Scientist: The target is the activator of photopigment and puc with BLUF domain protein, from Alphaproteobacteria.

Target sequence: MKQILYASVSSRTDGHPVDIFALLEQSRHNNAIDGITGLLWTDGHRFLQVIEGDDTAADACFARIRADDRHTAIVVILERPVQRREFGYWAMAHKTRHEMADVHDHRIRRMMENAAEDVRAPFLELISTREVA

Starting nanobody, numbered sequentially: EVQLLESGGGLVQPGGSLRLSCAASGRIADYIAMAWFRQAPGKERELVSEIAINGIINYADSVKGRFTISRDNSKNTLYLQMNSLKPEDTAVYYCNAFPVLLRRLYNYWGQGTLVTVSS

Predicted starting complex, target first:
């Protein structure tokens, strides 16, 4: 069993965000079938994701991610073996107009509570409730 | 640690031009992406333009054809040439860098520079 953590950026050239609802629906179904757990953070333009699962399933999932036209400039931050799952399920974190920042951050922090610090730290950097200058 | 310092903002009449600069303290050639975002009063911050490490450039529809993003890797500086400015372009413009350093992701923001387009 292993984890793969990567960052990427949208392939769009028209300034519109990636279709978040389509991405969520497809990923949730495929990952549940393939036994992939983890977390995807996105603001529609930038992506940070950790996937975890059996080595073959995780590698196959990441191969599909590499081939996905919705993003580019993929950089693997961390790839490591794990003895047991650190994520209970796969979910997407997306800051929306309908969700308060405190609720969004709390939900995401709970999803990562059993994850290693090297996996948690990048997500915490991106989901901080402090406004960026 | 990466520091970003924006300059070039100011007051300009509609139809005018400004050139924004963002000086980075790190090697921008190594960053996954650099970008300009803007935030008008009472509005959410939005992407203006982004240039990825592989050269792909993204422009918001509202600025395409009027704004040009570029970078000079030898000077570690990101630019935004803004032409045909409109009152709707009034905002604080932020430089953003998205590097992976020492196996960690960072999302650095500058302090911002104010652009006011007013007659």
């Amino acid at each position: 069993m292993k984890q793969i953590l990567y960052a990427s950026v949208s392939s769009r050239t028209d300034g519109h965000p990636v279709d978040i609802f389509a991405l969520l629906e497809q990923s949730r179904h495929n990952n549940a079938i393939d036994g992939i757990t983890g977390l995807l953070w996105t603001d529609g333009h930038r992506f940070l994701q950790v996937i975890e699962g059996d080595d073959t399933a995780a590698d196959a999932c990441f191969a599909r991610i590499r081939a996905d036209d919705r993003h580019t400039a993929i950089v693997v931050i961390l790839e490591r073996p794990v003895q047991r799952r650190e994520f209970g399920y796969w979910a997407m974190a997306h800051k929306t107009r309908h969700e308060m920042a405190d609720v969004h951050d709390h939900r995401i922090r709970r999803m990562m509570e059993n994850a290693a610090e090297d996996v948690r730290a990048p997500f915490l950097e991106l989901i901080s409730t402090r406004e960026v200058a | 640690e990466v520091q970003l310092l924006e300059s070039g903002g100011g007051l300009v009449q509609p139809g005018g031009s400004l050139r924004l600069s963002c000086a980075a303290s790190g090697r921008i050639a190594d960053y996954i992406a650099m970008a300009w975002f803007r935030q008008a009063p009472g509005k959410e911050r939005e992407l203006v333009s982004e240039i990825a490490i592989n050269g792909i450039i993204n422009y918001a529809d509202s600025v395409k054809g009027r704004f040009t993003i570029s970078r000079d890797n030898s000077k570690n500086t990101l630019y935004l040439q803004m032409n045909s400015l409109k009152p709707e372009d009034t905002a604080v413009y932020y430089c953003n860098a998205f590097p992976v350093l020492l196996r960690r992701l960072y999302n650095y923001w500058g302090q911002g520079t104010l652009v006011t387009v007013s007659s």

Colleague: All structures and binding changes here are a model's predictions, not measurements.

Scientist: What happens with the binder's isoleucine 57 to histidine, in CDR2?

Colleague: It ranks worse than the start, which remains our baseline. Either side chain only grazes target Thr13. Next door, binder Asn58 loses its hydrogen bond to the backbone of target Gly15, so the cost may be indirect.

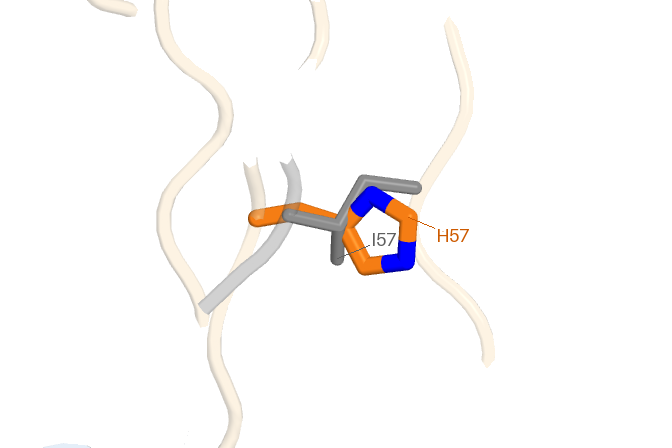
Isoleucine 57 to histidine, old side chain gray and new orange, with no target residue (blue in other close-ups) near enough to draw. The close-ups each come from a single predicted structure, whose polar contacts are dashed; the text follows the consensus of the predictions, so the two can differ.

Scientist: And alanine 33 to valine, in CDR1?

Colleague: The calculation disfavors it. Alanine hardly reaches target Val9 and Arg46, while valine rests against both. That closer fit doesn't explain the decline.

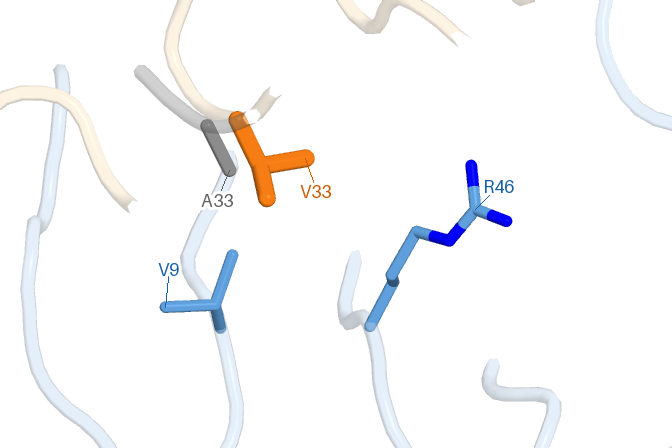
Alanine 33 to valine, with target Val9 and Arg46.

Scientist: How about glutamate 50 to glutamine in CDR2, with leucine 105 to methionine in CDR3?

Colleague: The pair ranks worse. Neutral glutamine meets target Val9 but reduces the salt bridge with target Arg46 to a hydrogen bond. Methionine gives up leucine's hydrophobic contacts with target Ala7 and Leu48 and just brushes Glu125. Either loss could outweigh binder Ile32's new packing against target Ala7, Ser8 and Val9.

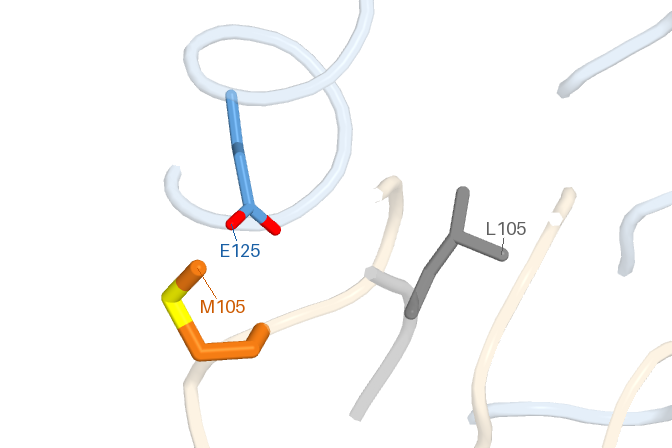
Leucine 105 to methionine near target Glu125, with the old binder overlaid on the new pose.

Scientist: What about asparagine 54 to serine in CDR2, plus leucine 105 to glutamate?

Colleague: That is strongly disfavored, and the binder can't be placed reliably. In the baseline, its Asn54 hydrogen-bonds to target Thr72, and its Leu105 lies against target Ala7 and Leu48. A charge on that nonpolar patch is plausibly costly, though the edits aren't separated.

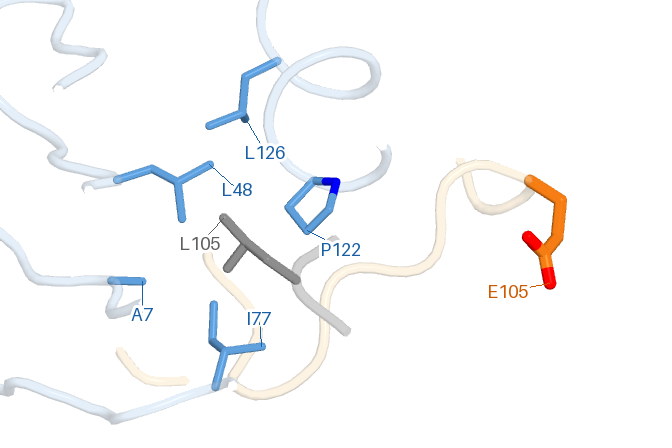
Leucine 105 to glutamate, overlaid on the baseline pose, with target Ala7, Leu48, Ile77, Pro122 and Leu126.

Scientist: Glutamate 50 to proline?

Colleague: It is computed to be unfavorable. Proline can't form the salt bridge to target Arg46 and only skims Thr13 and His45. Binder Asn58 also loses its bond to target Gly15. The missing charge is a likely cause, perhaps along with backbone strain.

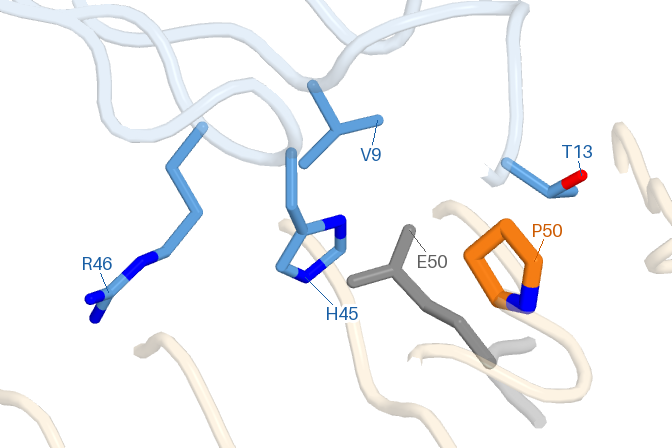
Glutamate 50 to proline, with target Val9, Thr13, His45 and Arg46.

Scientist: And alanine 52 to methionine with tyrosine 59 to isoleucine, both in CDR2?

Colleague: This design ranks worse. Position 59 keeps its bonds to target Thr13 and Gly15, which run backbone to backbone. Methionine makes firmer contact with target Val9, but binder Ile56 comes off target Thr72, so the added bulk may shift the loop.

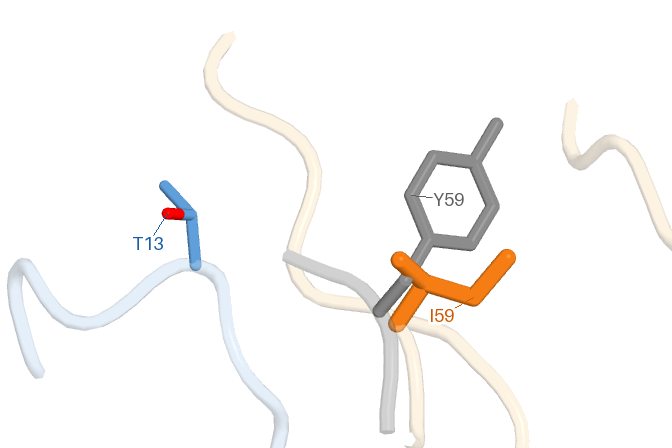
Tyrosine 59 to isoleucine, with target Thr13.

Scientist: What does phenylalanine 98 to tyrosine do, in CDR3?

Colleague: It ranks far worse, with no dependable docking arrangement. Phenylalanine sits against target Val9 and Arg46. Tyrosine adds only a hydroxyl, which suggests that a polar group at the ring's tip is poorly accommodated.

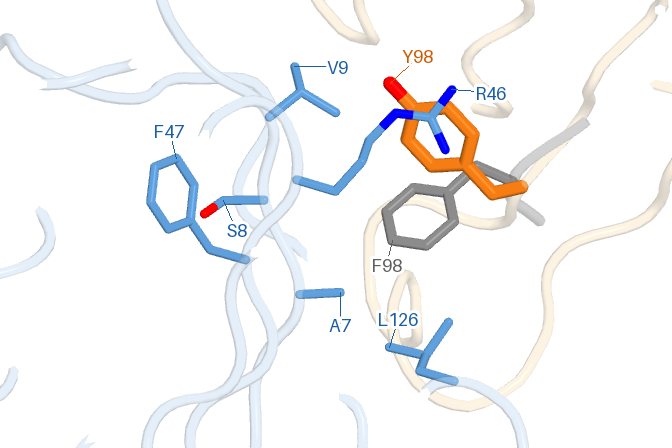
Phenylalanine 98 to tyrosine, overlaid on the baseline pose, with target residues including Val9 and Arg46.

Scientist: Tyrosine 31 to proline, in CDR1?

Colleague: The calculation favors it, and it becomes the baseline. Neither residue has a lasting contact with the target, but neighboring binder Ile32 now reaches target Ala7. Proline restricts the backbone and may hold the loop in a useful shape.

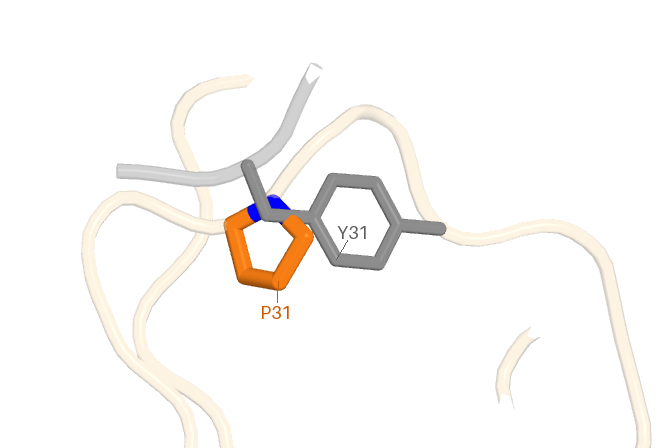
Tyrosine 31 to proline, with no target residue near enough to draw.

Scientist: How does alanine 33 to valine fare on this baseline?

Colleague: It ranks about the same, so alanine stays. Valine again fits against target Val9 and Arg46, while binder Ile32 gains target Ala73 and binder Phe37 gains target Arg46. The extra contacts bring no clear advantage.

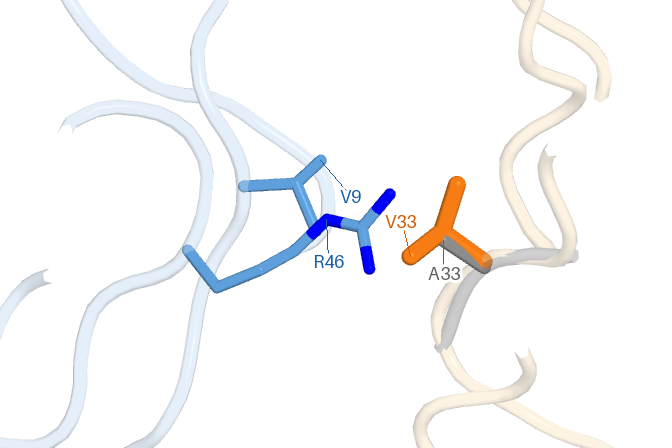
Alanine 33 to valine, beside target Val9 and Arg46.

Scientist: What about isoleucine 56 to proline in CDR2, with phenylalanine 98 to glutamate?

Colleague: Together they are computed to be highly unfavorable, leaving the binder's placement uncertain. The edits remove the isoleucine that lies against target Thr72 and the ring that covers target Val9 and Arg46. A nearby arginine is apparently no guarantee that an acid will fit, though proline may share the blame.

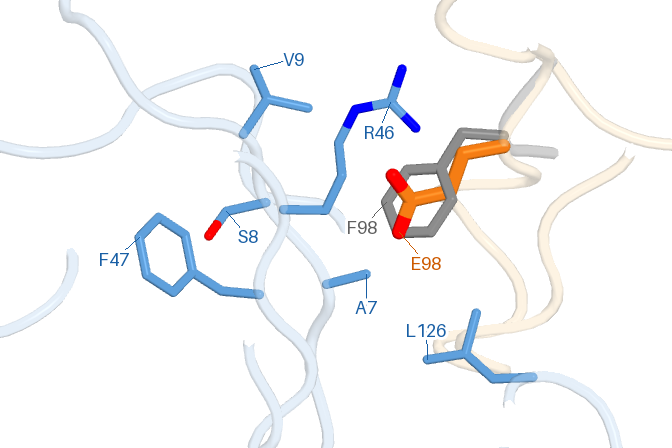
Phenylalanine 98 to glutamate, overlaid on the baseline pose, with target residues including Val9 and Arg46.

Scientist: And phenylalanine 98 to serine alone?

Colleague: It ranks far worse, and no trustworthy complex emerges. Small, polar serine probably can't replace the ring's broad contact with target Val9 and Arg46.

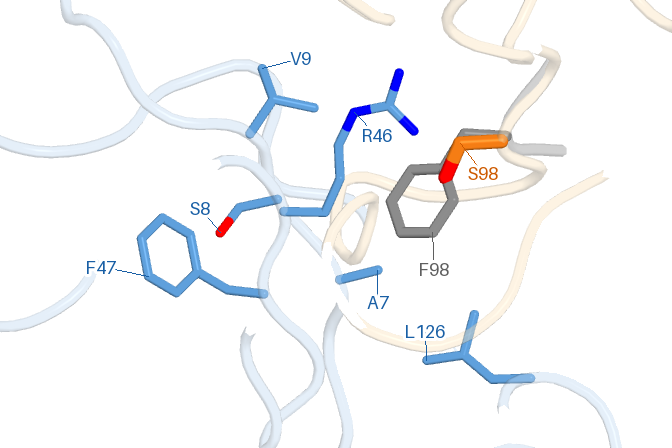
Phenylalanine 98 to serine, overlaid on the baseline pose, with target residues including Val9 and Arg46.

Scientist: Alanine 33 to leucine, with phenylalanine 98 to leucine?

Colleague: The combination is disfavored. Binder Leu33 presses against target Val9 and Arg46, while Leu98 leaves them for target Leu126. Binder Asn107 gains packing and a backbone hydrogen bond with target Glu125. However, the binder loses Glu50's salt bridge to target Arg46, Asn58's bond to target Arg12 and Leu105's contact with target Ala7. The leucines seem to unsettle their surroundings.

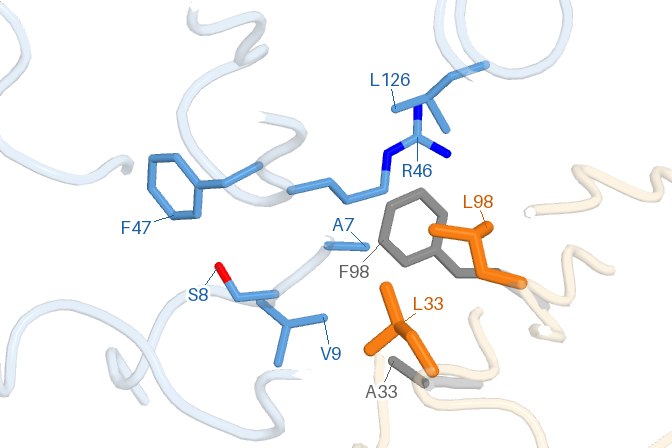
Alanine 33 and phenylalanine 98 each to leucine, with target residues including Val9, Arg46 and Leu126.

Scientist: How about phenylalanine 98 to tryptophan with arginine 103 to asparagine, both in CDR3?

Colleague: That ranks better, and both edits enter the baseline. Tryptophan keeps target Arg46, leaves Val9, and spreads across Ala7, Trp41 and Leu126. Binder Ile32 and Leu105 give up target Ala7, and Leu105 also releases target Leu126. At 103, arginine grazes target Ile77 and Leu78, and asparagine only Ile77. The larger aromatic surface is a plausible reason, but neither edit is tested alone.

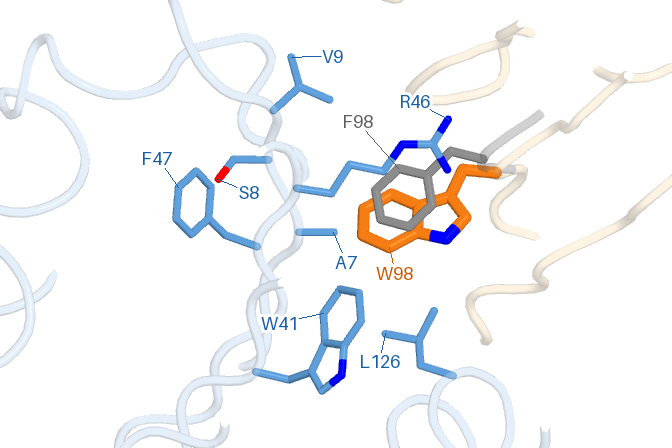
Phenylalanine 98 to tryptophan, with target residues including Ala7, Trp41, Arg46 and Leu126.

Scientist: And glutamate 50 to threonine, with arginine 104 to asparagine in CDR3?

Colleague: The calculation strongly disfavors them, and the binder docks differently. Instead of pairing with target Arg46, position 50 now lies against target Val75 and hydrogen-bonds to the Val76 backbone. Position 104 loses its contact with target Ala121. The salt bridge may help set the orientation, though either edit could contribute.

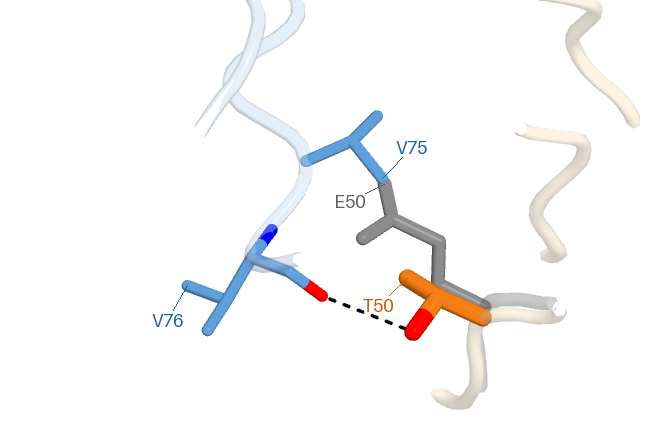
Glutamate 50 to threonine near target Val75 and Val76, with the old binder overlaid on the new pose.

Scientist: What does alanine 33 to valine do on the current baseline?

Colleague: It is computed to be favorable and is kept. Valine again turns alanine's faint contacts with target Val9 and Arg46 into close ones. This time binder Trp98 also reaches target Phe47, and binder Asn107 gains a backbone hydrogen bond to target Glu125. Valine has the same partners when it hurts or makes no difference, so its value probably depends on its neighbors, perhaps Trp98.

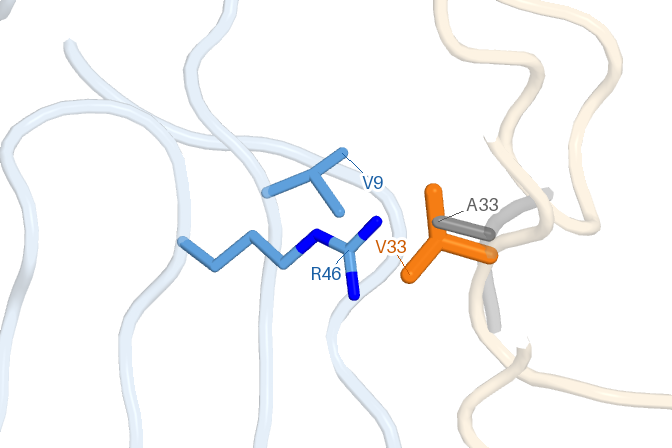
Alanine 33 to valine, next to target Val9 and Arg46.

Scientist: Which design is best overall?

Colleague: The one carrying Pro31, Val33, Trp98 and Asn103, which ranks far better than the start: EVQLLESGGGLVQPGGSLRLSCAASGRIADPIVMAWFRQAPGKERELVSEIAINGIINYADSVKGRFTISRDNSKNTLYLQMNSLKPEDTAVYYCNAWPVLLNRLYNYWGQGTLVTVSS

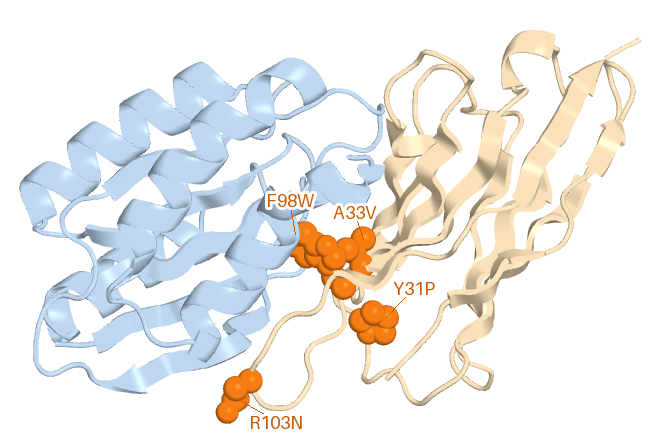
The final complex, target pale blue and binder pale orange, with side chains changed from the start as orange spheres.

Scientist: So what does this target want from a binder?

Colleague: The predictions favor an interface built around target Arg46, with binder Glu50 supplying a negative charge, Asn96 a hydrogen bond, and position 98 a large aromatic ring. In the best design that ring is tryptophan, also covering target Ala7, Trp41, Phe47 and Leu126.

Around this core, hydrophobic binder Ile32, Val100 and Leu105 cover target Val75, Ile77, Leu48 and Pro122, while binder Asn58, Tyr59 and Lys64 hydrogen-bond to the target backbone from Thr13 to Gly15. Proline is favored at binder position 31, and valine at 33 only once Trp98 and Asn103 are present.

The predictions argue against tyrosine or serine at 98. Every design with glutamate or leucine there, or with Glu50 or Leu105 replaced, also ranks worse, though most of these carry a second edit. Added packing alone is not enough to improve predicted binding.